# A minibinder against a bacterial HPr domain

The target is a bacterial HPr domain-containing protein. Its binding site is mostly helical, bordered by a loop and a strand.

Target sequence: MPRCKQKITITNPHGLHARPASLFVQLANRYRAQIRLRKGGEEVDGKSIMGLLMLALEQGHTVELTTDGPDADQAAEALSQFLQRDEEPEPPKTVRGGARG

The starting binder has 69 residues and meets this site with two helices: EREREEEEEREVREELRFLLQQLRHSRREFKERTRRGSPRRRRRILKAFIEAFIFLLELIEELLRREDR

Predicted complex (target, then binder):
């Protein structure tokens, strides 16, 4: 069975709070591979919204992504791109003029 | 038009099913993870559970409102 393991630094400025976490889980559920995320001593199921929220992932954090299964390579590529780019599967809400410091 | 509305209803129902499954999974995970651990770890788990629960409820409410409108 293919297995991919890689460390990913989250560069998405929004991190993985509730809405991005839900989108991550929906994307992850499209793959057969078992998906795990590890940060520090905590490892969670990548297909669980509560699991992702337990990691409290923010921009600049590093997480270890493990995919194990027949489509592990494709899952790893899609999920790592989600974490490293601000590309979202759904259109973002209208955000105008955000807080510029 | 009618076929599009029926397809939308099916999609809403499937999304609701997914959200309810996530609620059940979160509840089960909460029970399992709080059996062991320090008080600090248990508080973190509780905070994450509450956040997930509220978010999922908000999604369900939005979904039901869209069906109304």
């Amino acid at each position: 069975m293919p297995r991919c393991k890689q460390k990913i630094t989250i560069t998405n400025p929004h991190g993985l709070h509730a809405r991005p976490a839900s989108l991550f889980v929906q994307l992850a559920n499209r793959y057969r591979a078992q998906i795990r995320l590890r940060k520090g001593g905590e490892e969670v199921d990548g297909k669980s919204i509560m699991g992702l929220l337990m990691l409290a992932l923010e921009q600049g954090h590093t997480v270890e992504l493990t995919t194990d299964g027949p489509d592990a390579d494709q899952a790893a590529e899609a999920l790592s791109q989600f974490l490293q780019r601000d590309e979202e599967p759904e259109p973002p809400k209208t955000v105008r003029g955000g807080a510029r410091g | 038009e009618r076929e599009r509305e029926e397809e939308e209803e099916r999609e809403v129902r499937e999304e609701l099913r997914f959200l309810l499954q996530q609620l059940r999974h979160s509840r089960r995970e909460f029970k399992e993870r709080t059996r062991r651990g320090s008080p600090r770890r248990r508080r973190r788990i509780l905070k994450a559970f509450i956040e997930a629960f509220i978010f999922l409820l908000e999604l369900i409410e939005e979904l039901l409102r869209r069906e109304d409108r």

All structures and outcomes here are model predictions, untested by experiment. Each design makes substitutions in the binder and is compared with the baseline, the best design so far.

## Helix 2 and the target's methionines

Is the target predicted to be bound less tightly after Ile45 to Arg, in helix 2?

Result: Yes, less tightly. Ile45 rests against target Met54, whereas the arginine design has no reliable pose. A long, charged side chain probably suits this nonpolar contact poorly.

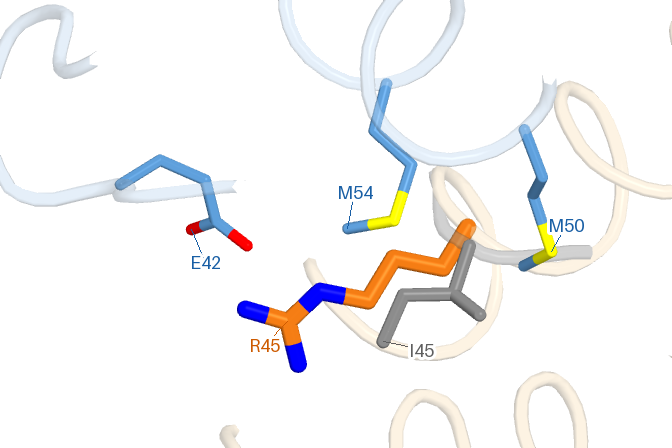
Ile45 to Arg, overlaid on the earlier pose near Glu42, Met50 and Met54, with the old side chain gray, the new one orange and target residues blue. Only one of the repeated predictions is pictured each time, with dashes for its possible hydrogen bonds; the text goes by what most predictions agree on, which may be fewer bonds.

With Glu8 to Arg in helix 1 and Phe49 to Tyr in helix 2, is the design a tighter or a looser predicted binder?

Result: Tighter, and both are kept. Position 8 has no lasting target contact in either form, and either ring at 49 lies against target Met50. The contacts do not explain the gain.

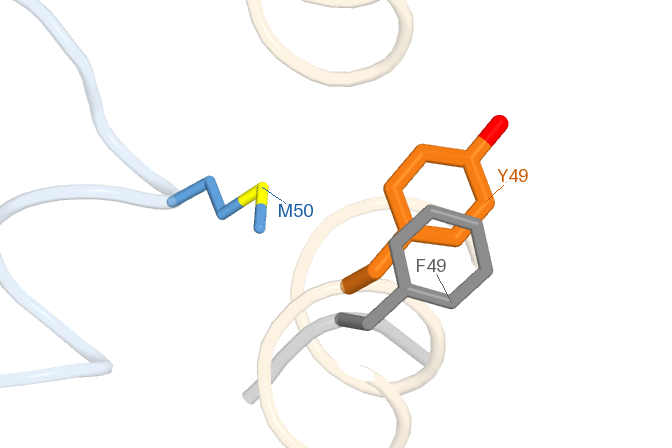
Phe49 to Tyr beside target Met50.

If the baseline acquires Phe55 to Val, in helix 2, which way does predicted binding move?

Result: Probably nowhere, so Phe55 stays. The ring covers target Ala18, Arg19 and Ser22, while valine reaches only Ala18. The pose shifts and binder Glu11 loses its salt bridge to target Arg96, yet the broader coverage seems dispensable here.

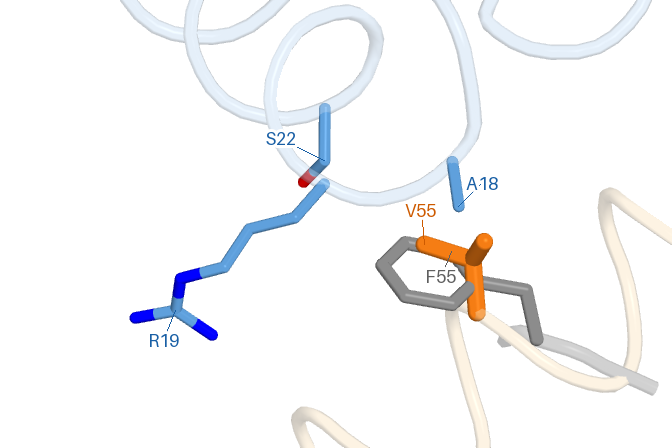
Phe55 to Val with target Ala18, Arg19 and Ser22.

Does modelled binding weaken after Glu11 to Ala and Glu15 to Gln in helix 1, plus Ile45 to Phe?

Result: Yes, it weakens, and no dependable pose emerges. Glu11 can no longer pair with target Arg96, and a bulky ring replaces the isoleucine at target Met54. Glu15 has no regular contact to lose. The cause cannot be isolated.

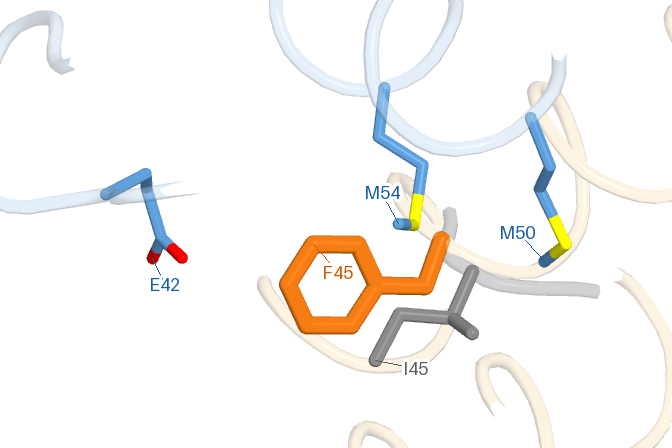
Ile45 to Phe near target Glu42, Met50 and Met54.

Is predicted binding tighter or looser with Phe30 to Tyr in helix 1, and Leu56 to Phe and Leu59 to Glu in helix 2?

Result: Tighter, and all three enter the baseline. Tyr30 retains the contact with target Met50. Phe56 packs against target Ile49, which leucine only grazes, and position 59 goes from brushing target Ser22 to brushing Arg19. Binder Arg44 gains a salt bridge to target Glu42, while Glu11 loses its own. Fuller nonpolar packing may help, but no substitution earns sole credit.

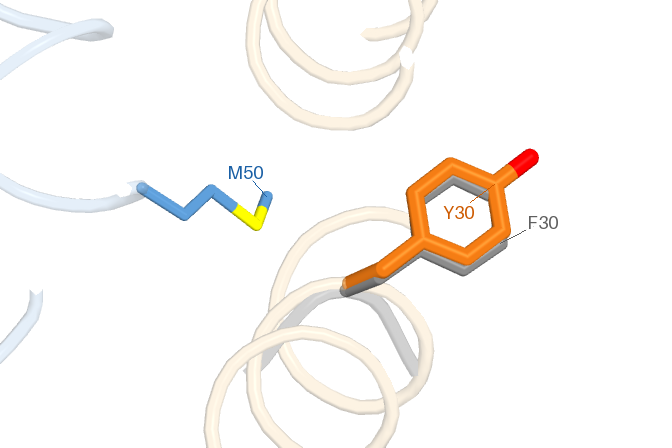
Phe30 to Tyr beside target Met50.

## Helix 1 and the surface around target Ile49

Where would predicted binding go with Phe18 to Tyr in helix 1, plus Arg44 to Tyr and Glu59 to Met?

Result: Sharply downward, with no trustworthy pose. In the baseline, Phe18 lies against target Val25, Gln26 and Ile49, Arg44 pairs with target Glu42, and Glu59 skims target Arg19. A hydroxyl in a largely nonpolar contact, or the loss of either charge, could be responsible.

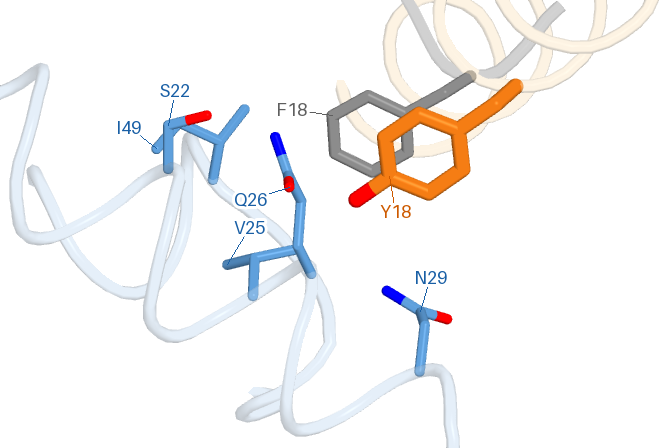
Phe18 to Tyr among target Ser22, Val25, Gln26, Asn29 and Ile49.

Is the target expected to be held less tightly after Leu19 to Tyr, in helix 1?

Result: Yes, less tightly. Neither side chain consistently touches the target, and binder Glu29 even gains contact with target Met50. These contacts leave the decline unexplained.

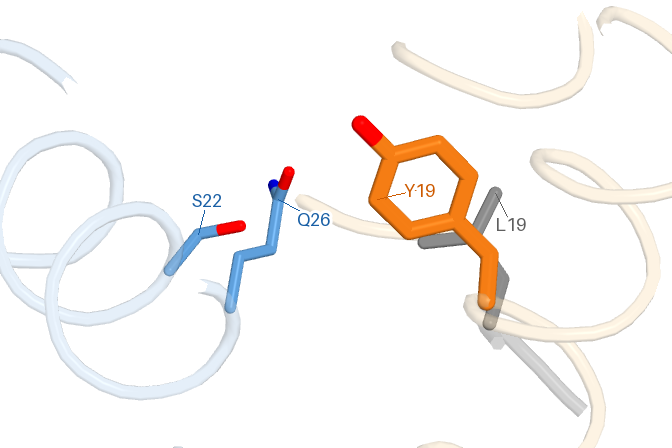
Leu19 to Tyr near target Ser22 and Gln26.

Does Gln22 to Tyr, in helix 1, together with Ile45 to Arg give a tighter or a looser predicted binder?

Result: Far looser, with the pose uncertain. Gln22 hydrogen-bonds to the backbone of target Lys47 and Ile49 and leans on Ile49, an arrangement a rigid ring is unlikely to copy. Arg45, in place of the isoleucine at target Met54, is already unfavorable alone, so Tyr22's share is unclear.

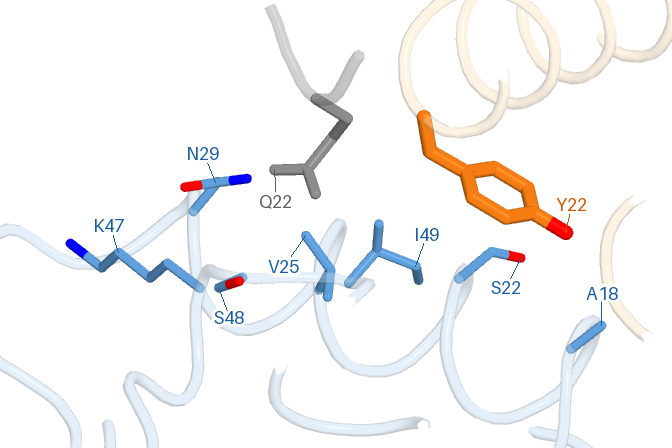
Gln22 to Tyr near target Val25, Lys47, Ser48 and Ile49.

Suppose the baseline takes Tyr49 to Phe, restoring the original residue: how does computed binding move?

Result: It stays about flat, and Tyr49 remains. Both rings contact target Met50, so the hydroxyl appears to add little. Arg8 may therefore account for the earlier joint gain, though it is never tested alone.

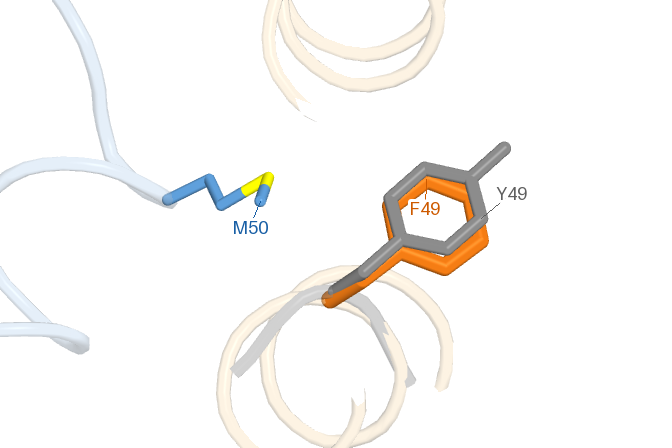
Tyr49 to Phe beside target Met50.

Does predicted affinity fall after His25 to Thr, in helix 1?

Result: Yes, greatly. Histidine hydrogen-bonds to target Asp45 and sits against Ser48, while threonine makes no stable contact. The binder moves: Glu29 meets target Met50, but Phe18 leaves target Val25 and Gln22 loses its backbone hydrogen bonds. Threonine may be too small to support this part of the interface.

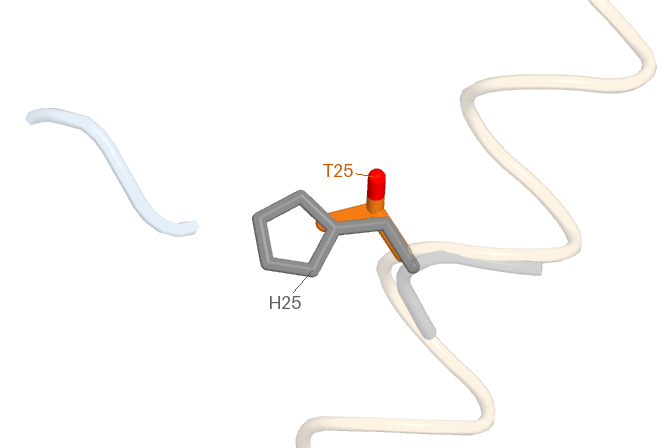
His25 to Thr, with the old binder overlaid on the new pose and no target residue near enough to draw.

## From the target's Ser48 loop to Met54

Relative to the baseline, is Glu29 to Val, in helix 1, a tighter or a looser binder in the model?

Result: Tighter, and Val29 is adopted. Glutamate hydrogen-bonds to target Ser48, whereas valine nestles against target Met50 and Met54. Binder His25 now bonds to Ser48, and Ala48 gains contact with Met50 as Tyr30 and Ala52 lose it. A compact nonpolar group probably suits the methionines better than a charge does.

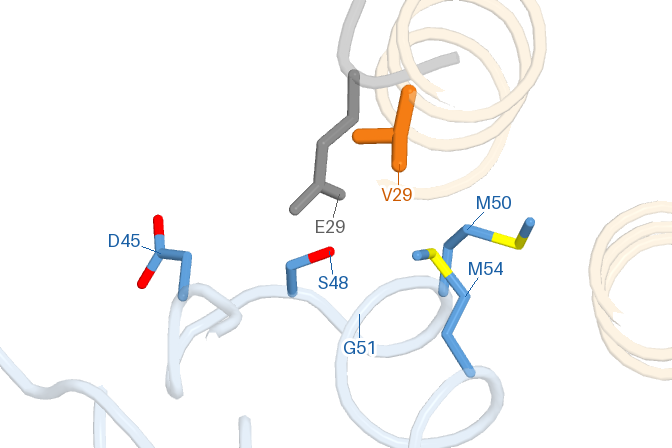
Glu29 to Val among target Asp45, Ser48, Met50, Gly51 and Met54.

Which direction would predicted binding take with Phe56 to Tyr?

Result: Steeply downward. The ring still meets target Ile49, as binder Ala52 now does, but the pose changes. Phe18 parts from target Val25 and Ile49, and Gln22 loses its bond to the Ile49 backbone. The added hydroxyl seems hard to accommodate in this nonpolar cluster.

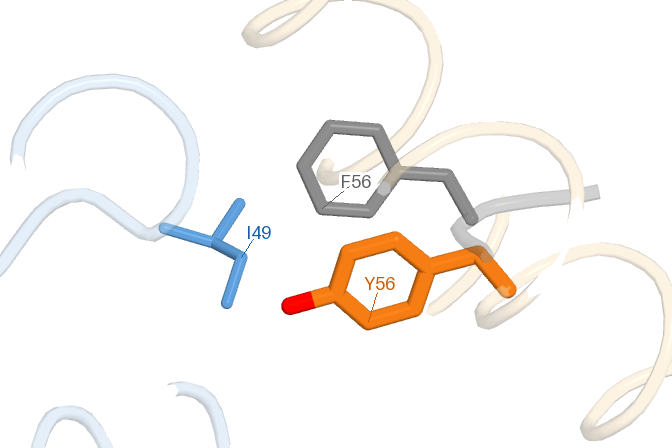
Phe56 to Tyr beside target Ile49.

Is modelled binding weaker after Gln22 to Tyr with Arg66 to Leu, near the end of helix 2?

Result: Yes, much weaker, and no convincing pose is found. Arg66 only grazes target Arg96 and Gly97, so suspicion falls on losing Gln22's backbone hydrogen bonds, although the pair cannot be separated.

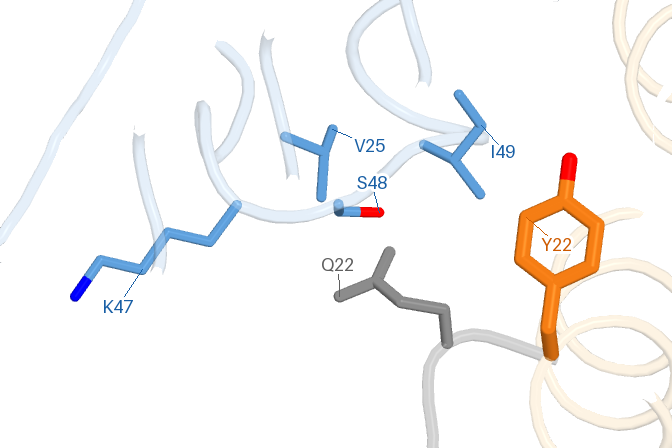
Gln22 to Tyr with target Val25, Lys47, Ser48 and Ile49.

Is the design with Gln22 to Leu and Arg33 to His, both in helix 1, predicted to bind more tightly or more loosely?

Result: Much more loosely. Leucine still touches target Ile49 but cannot form glutamine's hydrogen bonds. Arg33 pairs with target Glu42, bonds to the Glu43 backbone and rests on Met54; the shorter, mostly neutral histidine does none of this. The pose shifts, pulling Phe18 off target Val25 and Ile49 and Ala48 off target Met54. Either substitution could be responsible.

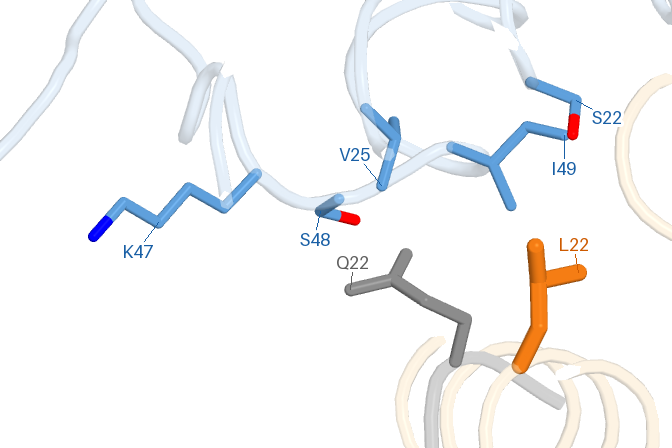
Gln22 to Leu near target Ser22, Val25, Lys47, Ser48 and Ile49.

If the baseline gains His25 to Ile, Arg33 to Lys and, in helix 2, Ala48 to Val, where does predicted binding go?

Result: Upward, and all three are carried forward. Ile25 stays against target Ser48 without histidine's hydrogen bond, suggesting that filling this space matters more than bonding. Lys33 preserves arginine's contacts. Val48 keeps target Leu53 and Met54 but gives up Met50, which binder Tyr30 regains, while binder Glu51 leaves target Ala18. The gain belongs to the set.

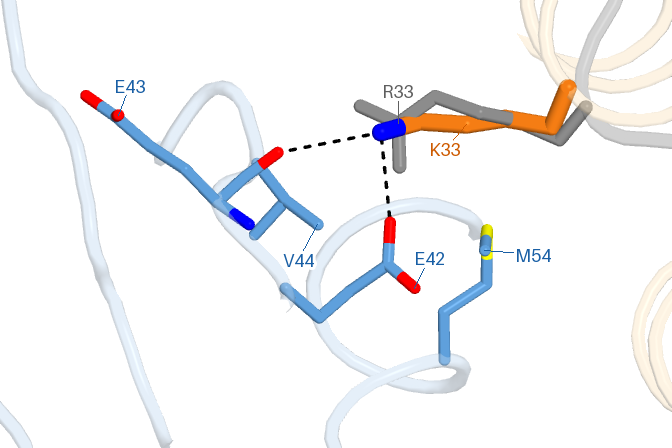
Arg33 to Lys with target Glu42, Glu43, Val44 and Met54.

Is the target predicted to be bound less tightly after Ile45 to Val?

Result: No, about equally tightly, so Ile45 stays. Valine still contacts target Met54, although binder Lys33 no longer does. Either branched, nonpolar side chain appears adequate.

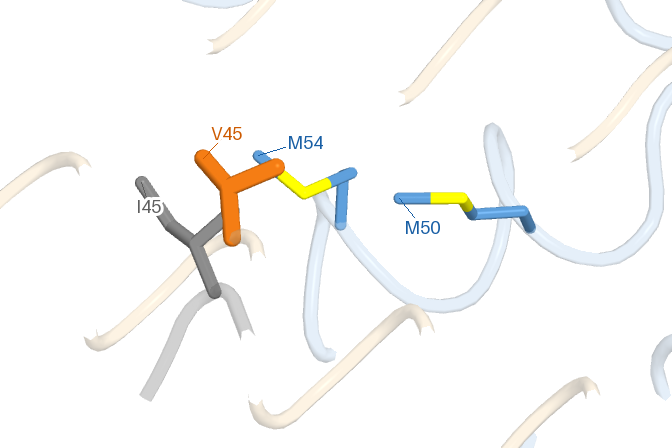
Ile45 to Val near target Met50 and Met54.

## What the target wants

The best design is the baseline that acquires Ile25, Lys33 and Val48. It has a confidently modelled interface and is predicted to bind far better than the start.

Final sequence: EREREEEREREVREELRFLLQQLRISRRVYKEKTRRGSPRRRRRILKVYIEAFIFFLEEIEELLRREDR

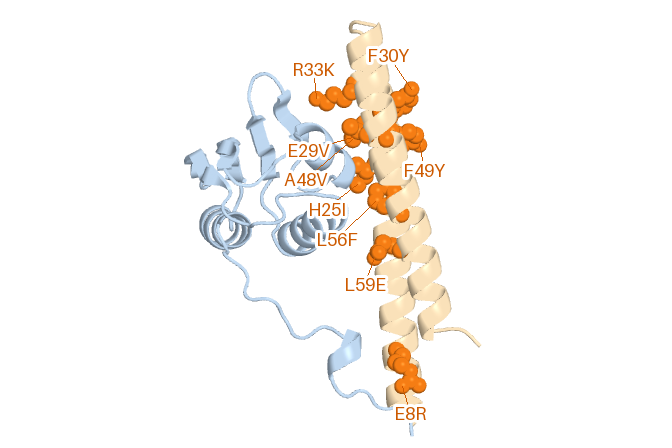
The final complex, with the target pale blue, the binder pale orange and side chains that differ from the start as orange spheres.

The predictions favor nonpolar cover over target Met50, Leu53 and Met54. Compact, branched residues serve at binder positions 29, 45 and 48, with aromatic rings at 30 and 49. Binder Phe18 and Phe56 cover target Ile49, and Ile25 sits against target Ser48. Position 55 tolerates phenylalanine or valine.

They also favor specific polar partners around that patch. Binder Gln22 bonds to the backbone of target Lys47 and Ile49, and every design replacing it fares far worse, though always alongside another substitution. Lysine or arginine at 33 joins binder Arg41 and Arg44 at target Glu42, while binder Glu59 pairs with target Arg19.

The predictions argue against arginine at 45, threonine at 25 and tyrosine at 19 or 56. Tyrosine at 18 or 44, phenylalanine at 45 and histidine at 33 are also suspect, but appear only in combinations.